# Editing an antibody Fv against a HigA family antidote protein

The target is a HigA family addiction module antidote protein from Pseudomonadota.

Target sequence (residues unprefixed): MTAAAHHPGGVLAQRLEAVGVSPTELARQLGVPANRVTQIINGKRGVTGDSALRFAHWFGDAPEFWMNLQSRYDLELAEAESGRAIRSLPTGPAVRGHKPNRHVKST

Starting Fv (heavy chain H: and light chain L:, each numbered sequentially): VH: QVQLVQSGAEVKKPGSSVKVSCKASGGTSRRYLISWVRQAPGQGLEYLGWINIDYGVTKYNEKFKGRVTITADKSTSTAYMELSSLRSEDTAVYYCARQDLPFLKLDFPEYWGQGTMVTVSS VL: DVVMTQSPLSLPVTLGQPASISCRSSQSLLEYLYYEYLYWFQQRPGQSPRRLIYKASNRDSGVPDRFSGSGSGTDFTLKISRVEAEDVGVYYCMQTLQFPYTFGQGTKLEIK

Backbone model:
Amino acid sequence: MTAAAHHPGGVLAQRLEAVGVSPTELARQLGVPANRVTQIINGKRGVTGDSALRFAHWFGDAPEFWMNLQSRYDLELAEAESGRAIRSLPTGPAVRGHKPNRHVKST
Amino acid sequence: QVQLVQSGAEVKKPGSSVKVSCKASGGTSRRYLISWVRQAPGQGLEYLGWINIDYGVTKYNEKFKGRVTITADKSTSTAYMELSSLRSEDTAVYYCARQDLPFLKLDFPEYWGQGTMVTVSS
Amino acid sequence: DVVMTQSPLSLPVTLGQPASISCRSSQSLLEYLYYEYLYWFQQRPGQSPRRLIYKASNRDSGVPDRFSGSGSGTDFTLKISRVEAEDVGVYYCMQTLQFPYTFGQGTKLEIK
């Protein structure tokens, strides 16, 4: 239920502090408005694919790192807001010849 | 290839200061962090702090607050660590270490200087 | 501060035999289910530390494949599949998740 604590902006802020770079300076180097970076850090703005590509380039990550942080945050928020209502909805038919895996696939 | 060359050994009296230099050369990145780590004789490694060479931003281990100052001269690619109010417990080999930008991996630290022995004795 | 605890502190090994060094942290080193901020260094006698393993399991460039790192969360292991004479030295684990960055006490590897 603590969705706000897992916002990707927390990771961004922590990484910038670890290397002594201000959010404003990162924005300058990425060619984006400063408030785009500061709003992400403050949890007021999500990480888009464009932001993920720019952060990943600068830090040397795979872009998927940033997108996965955002996806996890989005799911946590949605669960907190609508999880019970969604679970009361019908499910679709089983996949022909195979049932869905009950846990996350390792592939 | 990156090289870090440190200044020579120093013998100091208690209560004085020491300033150790670390000159970086080589490598493809102009932007990097320099960290300072020490090792007392027969002991393990202890982290002092770092400086971002590009921006002059520093961070210090609170254990050394008020006694350690890390600076850099970007024009000469040289970082400095000054430790004041020296005590016999500060006798150690002082290492600088470097992590290059951009951060293809947040790997720390990649390159090490040869170490500088600082001996504090009466 | 995050406390890093190594065992054993002294590790005599016969040439050609495997060695294993354990490192435990006082808190998880996992950044949001992706990266383990755990590093292994080798310090040969009279030399500066040298990075062997970054982010728990990734071997640094030029490090022989007989070295491997594993583990997650709070428990990490450095293994040497076949110890060679040049492997003598002290091995340190280090965390960089939380400042100040901290090292284990070191494990002195010696040839019996």

All structures and binding effects described here are computed rather than measured.

## L:tyrosine 32 to glycine

The first mutant removes the ring of L:Tyr32, which lies against the target's Val11, Leu69 and Arg72. Computed binding goes down sharply, and the starting design remains the parent. The model cannot place the mutant reliably, suggesting that the starting interface depends on this CDR-L1 ring.

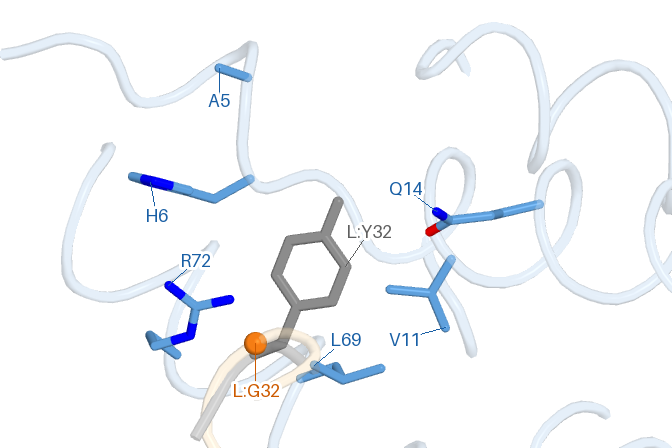
L:tyrosine 32 to glycine near Val11, Leu69 and Arg72, with the old side chain gray, the new residue orange and target residues blue. These views use one predicted model apiece and draw its polar contacts as dashes; only those that persist from model to model count as bonds in the text.

## H:lysine 59 to histidine, H:phenylalanine 103 to valine, L:leucine 97 to glutamine

H:Lys59 forms a salt bridge with Glu17, and L:Leu97 grazes Gln14. H:Phe103 rests against Trp58 and Phe59, its backbone hydrogen-bonded to that of Gly60. The mutant ranks far lower and is dropped. No dependable complex emerges; losing a charge pair and an aromatic surface could both matter.

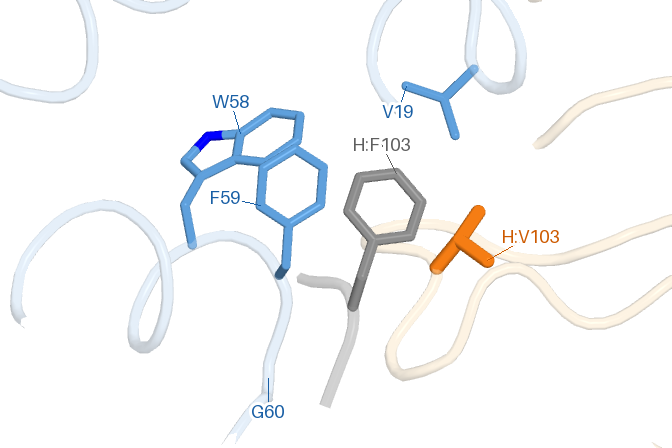
H:phenylalanine 103 to valine, with Trp58, Phe59 and Gly60.

## H:leucine 101 to tyrosine

H:Leu101, in CDR-H3, makes no lasting contact with the target. Tyrosine here is expected to enhance affinity, and this mutant becomes the parent. The new ring reaches Val19, Val21 and Trp58, probably covering a hydrophobic patch that leucine leaves unused.

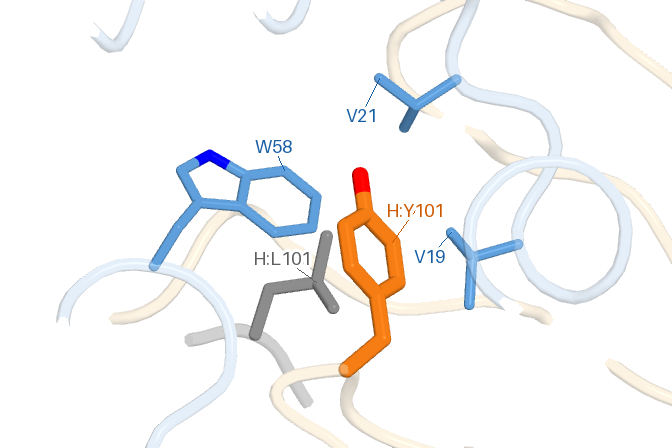
H:leucine 101 to tyrosine, with Val19, Val21 and Trp58.

## H:leucine 33 to phenylalanine, H:tyrosine 101 to leucine, L:tyrosine 32 to phenylalanine

H:Leu33 touches Val19, H:Tyr101 covers Val19, Val21 and Trp58, and L:Tyr32 now meets His6, Val11 and Leu69. By the model, the mutant is much less likely to bind, so the parent stays. Its placement is uncertain. Undoing H:Tyr101 probably contributes, though the phenylalanines may add their own costs.

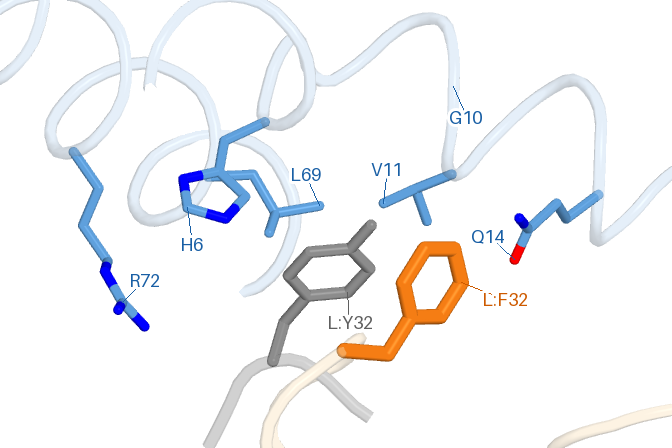
L:tyrosine 32 to phenylalanine, with His6, Val11 and Leu69.

## L:leucine 97 to phenylalanine

L:Leu97, in CDR-L3, only brushes Gln14. Phenylalanine is predicted to be harmless but no help, and is not kept. The ring finds no consistent partner, which may explain the indifference.

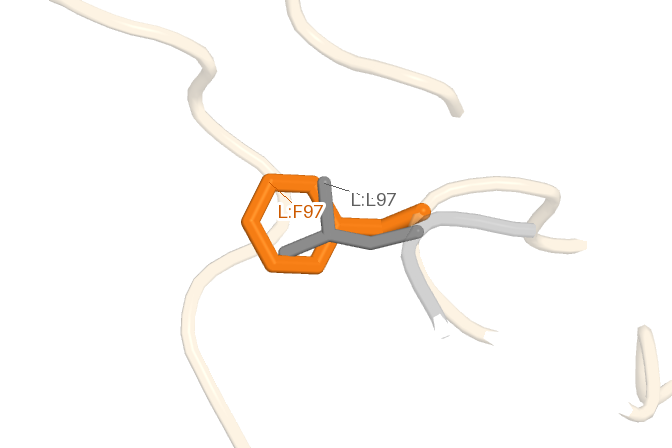
L:leucine 97 to phenylalanine, with no target residue near enough to draw.

## H:asparagine 52 to isoleucine, H:tyrosine 55 to asparagine, L:tyrosine 34 to histidine

H:Asn52 hydrogen-bonds to the Val19 backbone. H:Tyr55 lies over Val21 and Glu25 and hydrogen-bonds to Glu25 and Gln29, while L:Tyr34 contacts Phe65 and hydrogen-bonds to Asn68. Computed binding falls steeply, and the parent stands. No reliable structure results. Isoleucine's side chain cannot hydrogen-bond and both tyrosines give way to smaller residues, so any of the edits could be responsible.

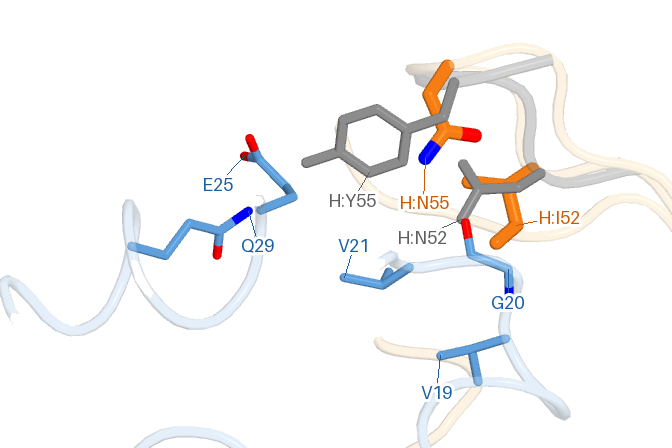
H:tyrosine 55 to asparagine and H:asparagine 52 to isoleucine, with Val19, Val21, Glu25 and Gln29.

## H:arginine 31 to methionine, H:valine 57 to threonine, L:glutamate 31 to glutamine

H:Arg31 skims Trp58, H:Val57 sits against Gly20, and L:Glu31 forms a salt bridge with Arg15. Together the edits are expected to reduce affinity and are discarded. H:Met31 meets Val21 and Trp58, and H:Thr57 adds a hydrogen bond to the Gly20 backbone. However, L:Gln31 merely grazes Gln14, and L:Tyr35 loses its hydrogen bond to Asp61. The light-chain losses, including the salt bridge, plausibly outweigh the gains.

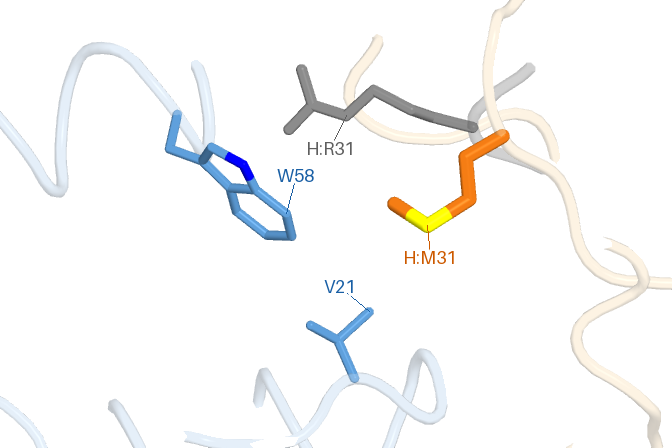
H:arginine 31 to methionine, with Val21 and Trp58.

## L:tyrosine 32 to glycine, alongside H:Tyr101

This edit removes the ring touching His6, Val11 and Leu69, now in a parent carrying H:Tyr101. The mutant ranks about level and is not adopted. L:Gly32 makes glancing contact with Phe65 and Leu69, while L:Glu31 gains contact with Val11. Only H:Tyr101 separates this mutant from the first, so its hold on the target apparently makes the light-chain ring dispensable.

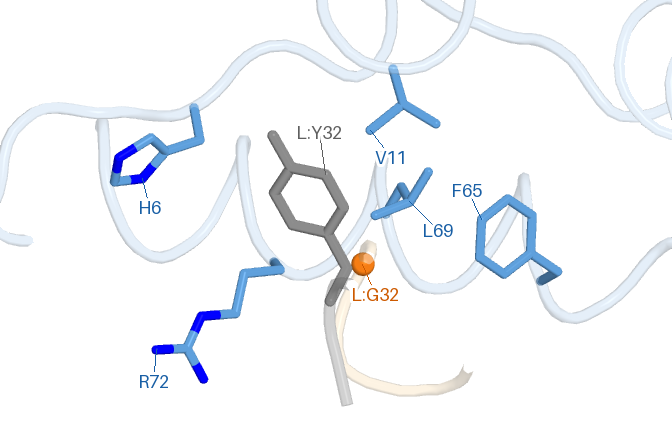
L:tyrosine 32 to glycine, with His6, Val11, Phe65 and Leu69.

## H:tyrosine 55 to phenylalanine, L:tyrosine 32 to glycine, L:leucine 33 to glycine

H:Tyr55 hydrogen-bonds to Glu25 and Gln29, L:Tyr32 meets His6, Val11 and Leu69, and L:Leu33 has no regular partner. The combination is predicted to be helpful and becomes the parent.

H:Phe55 stays against Val21 and Glu25 without the hydrogen bonds. The L:Gly32 backbone hydrogen-bonds to Arg72, which L:Gly33 lightly touches. Adjacent glycines may let the loop bend toward the arginine, and the tyrosine hydroxyl may gain little over bonding to water, but no single edit can be credited.

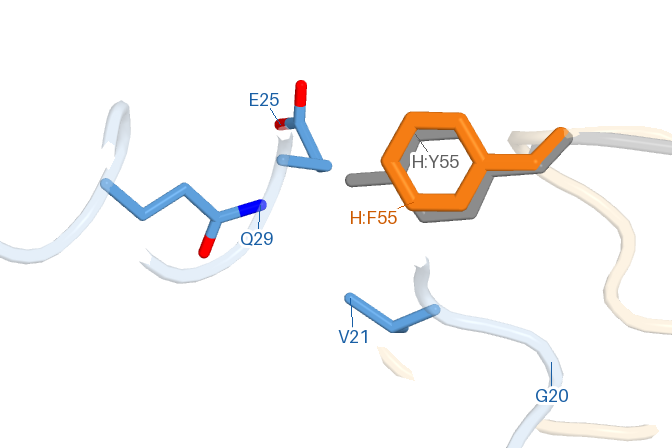
H:tyrosine 55 to phenylalanine, with Val21, Glu25 and Gln29.

## H:valine 57 to threonine, L:tyrosine 34 to glutamate

H:Val57 touches Gly20, while L:Tyr34 lies against Phe65 and Asn68, hydrogen-bonding to the latter. Computed binding hardly moves, and the parent is retained. H:Thr57 again bonds to the Gly20 backbone, and L:Glu34 keeps only the Phe65 contact. A gain may offset a loss, or neither may matter much.

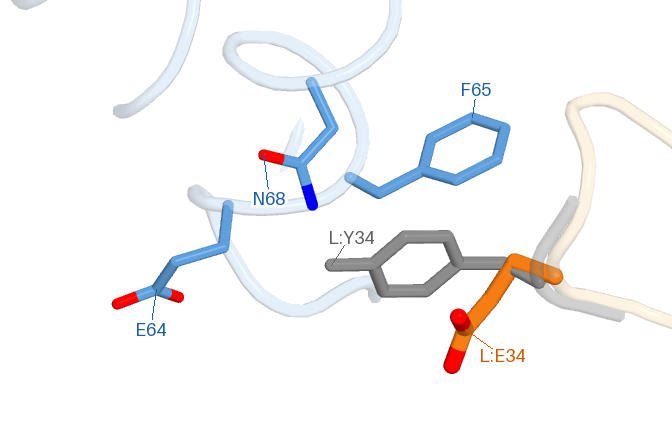
L:tyrosine 34 to glutamate, with Glu64, Phe65 and Asn68.

## H:lysine 105 to isoleucine, L:glutamine 98 to histidine

Neither H:Lys105 nor L:Gln98 engages the target consistently. Replacing them is expected to leave affinity about unchanged, so the parent continues. H:Ile105 settles against Arg15, while L:His98 finds no stable contact. Added contact alone is evidently not enough to raise the ranking.

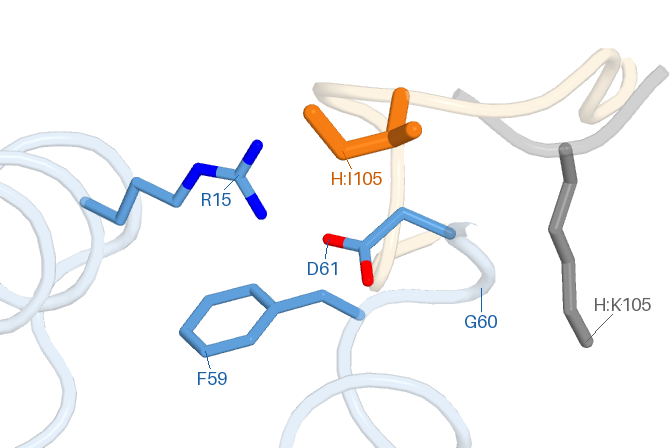
H:lysine 105 to isoleucine, with Arg15, Phe59 and Asp61.

## L:leucine 97 to phenylalanine, L:glutamine 98 to histidine

In this parent, L:Leu97 and L:Gln98 both lack lasting target contacts. The mutant ranks higher, and both edits are carried forward. L:Phe97 now lies against Gln14 and hydrogen-bonds to it through the binder's backbone, while L:His98 remains unengaged. Each edit appears earlier in a neutral mutant, so the benefit may depend on their pairing or on the changes adopted since phenylalanine's first test.

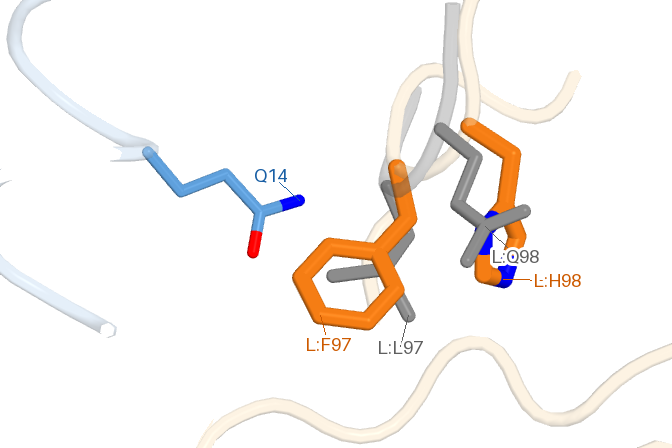
L:leucine 97 to phenylalanine and L:glutamine 98 to histidine, with Gln14.

## H:tyrosine 101 to tryptophan, L:tyrosine 35 to glutamine

H:Tyr101 covers Val19, Val21 and Trp58, and L:Tyr35 rests on Asp61 and Phe65. The pair of edits is predicted to be harmful and is set aside. H:Trp101 exchanges Val21 for Phe59, L:Gln35 retains only Phe65, and L:Tyr34 loses its hydrogen bond to Asn68. The larger ring may fit less well, CDR-L1 may loosen, or both.

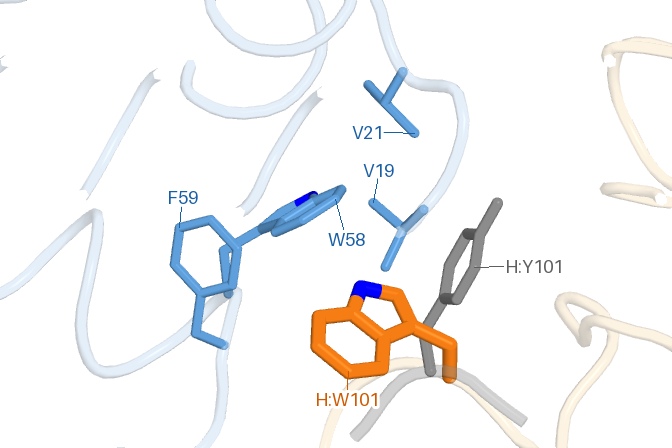
H:tyrosine 101 to tryptophan, with Val19, Val21, Trp58 and Phe59.

## H:asparagine 52 to aspartate

H:Asn52, in CDR-H2, hydrogen-bonds to the Val19 backbone. With aspartate, the Fv is far less likely to bind, by the model, and the parent is kept. No trustworthy complex is available, but chemistry suggests a cause. Asparagine can donate a hydrogen bond to a backbone carbonyl, whereas the similarly sized aspartate would face that oxygen with a negative charge and no donor.

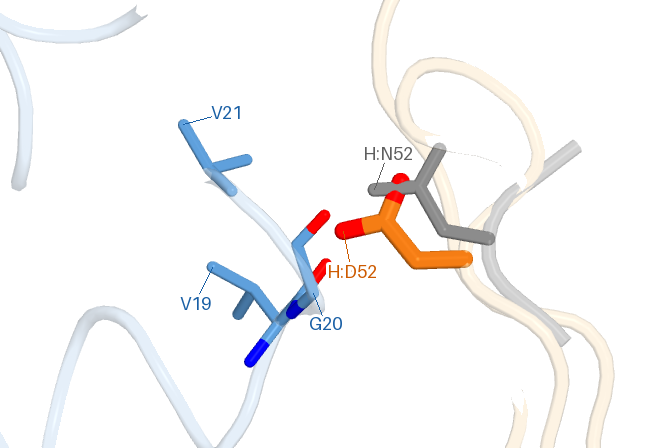
H:asparagine 52 to aspartate, with Val19, Gly20 and Val21.

## H:arginine 31 to tyrosine, H:phenylalanine 103 to isoleucine, L:phenylalanine 97 to threonine

H:Arg31 brushes Gln29 and Trp58, H:Phe103 now only skims His57 and Trp58, and L:Phe97 engages Gln14. These edits are expected to reduce affinity greatly and are not kept. The model settles on no clear arrangement. Losing L:Phe97 may contribute, but the parent's contacts do not explain so large a drop.

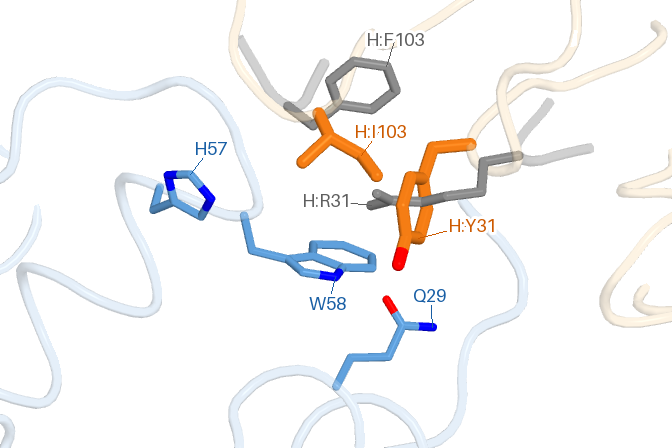
H:arginine 31 to tyrosine and H:phenylalanine 103 to isoleucine, with Gln29, His57 and Trp58.

## The resulting design

The best design carries H:Phe55, H:Tyr101, L:Gly32, L:Gly33, L:Phe97 and L:His98. It ranks far higher than the start, and its interface is predicted with confidence.

Final Fv: VH: QVQLVQSGAEVKKPGSSVKVSCKASGGTSRRYLISWVRQAPGQGLEYLGWINIDFGVTKYNEKFKGRVTITADKSTSTAYMELSSLRSEDTAVYYCARQDYPFLKLDFPEYWGQGTMVTVSS VL: DVVMTQSPLSLPVTLGQPASISCRSSQSLLEGGYYEYLYWFQQRPGQSPRRLIYKASNRDSGVPDRFSGSGSGTDFTLKISRVEAEDVGVYYCMQTFHFPYTFGQGTKLEIK

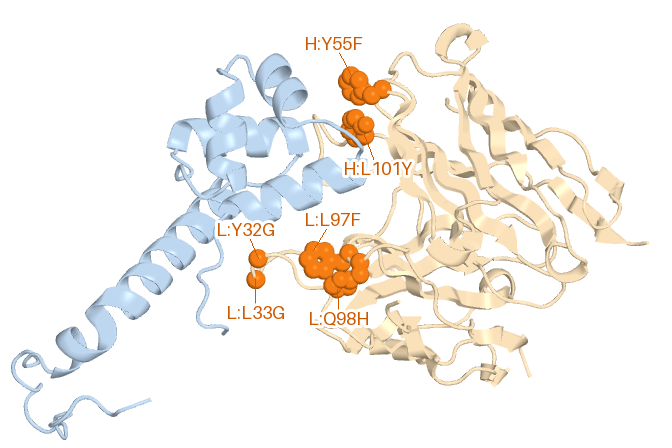
The final complex, with the target pale blue, the binder pale orange and side chains that differ from the start as orange spheres.

## What this target wants from a binder

The predictions favor a hydrophobic cover over Val19, Gly20, Val21 and Trp58. Tyrosine at H:101 is its best-supported element, accompanied by H:Leu33, H:Trp50, H:Phe55 and H:Val57, with H:Pro102 against Phe59. Within this patch, they favor the neutral amide of H:Asn52 for bonding to the target's backbone.

Around it, the favored design pairs positive H:Lys59 with Glu17 and negative L:Glu31 with Arg15, although neither is tested alone. L:Tyr34 and L:Tyr35 cover Phe65, and aromatic L:Phe97, beside L:His98, meets Gln14. With H:Tyr101 present, glycines at L:32 and L:33 suit the approach to Arg72.

The predictions argue most directly against aspartate at H:52 and against removing the L:Tyr32 ring without H:Tyr101. More tentatively, since the evidence comes from combined edits, they disfavor breaking the salt bridges, replacing H:Phe103 with a smaller branched residue, or pairing tryptophan at H:101 with glutamine at L:35.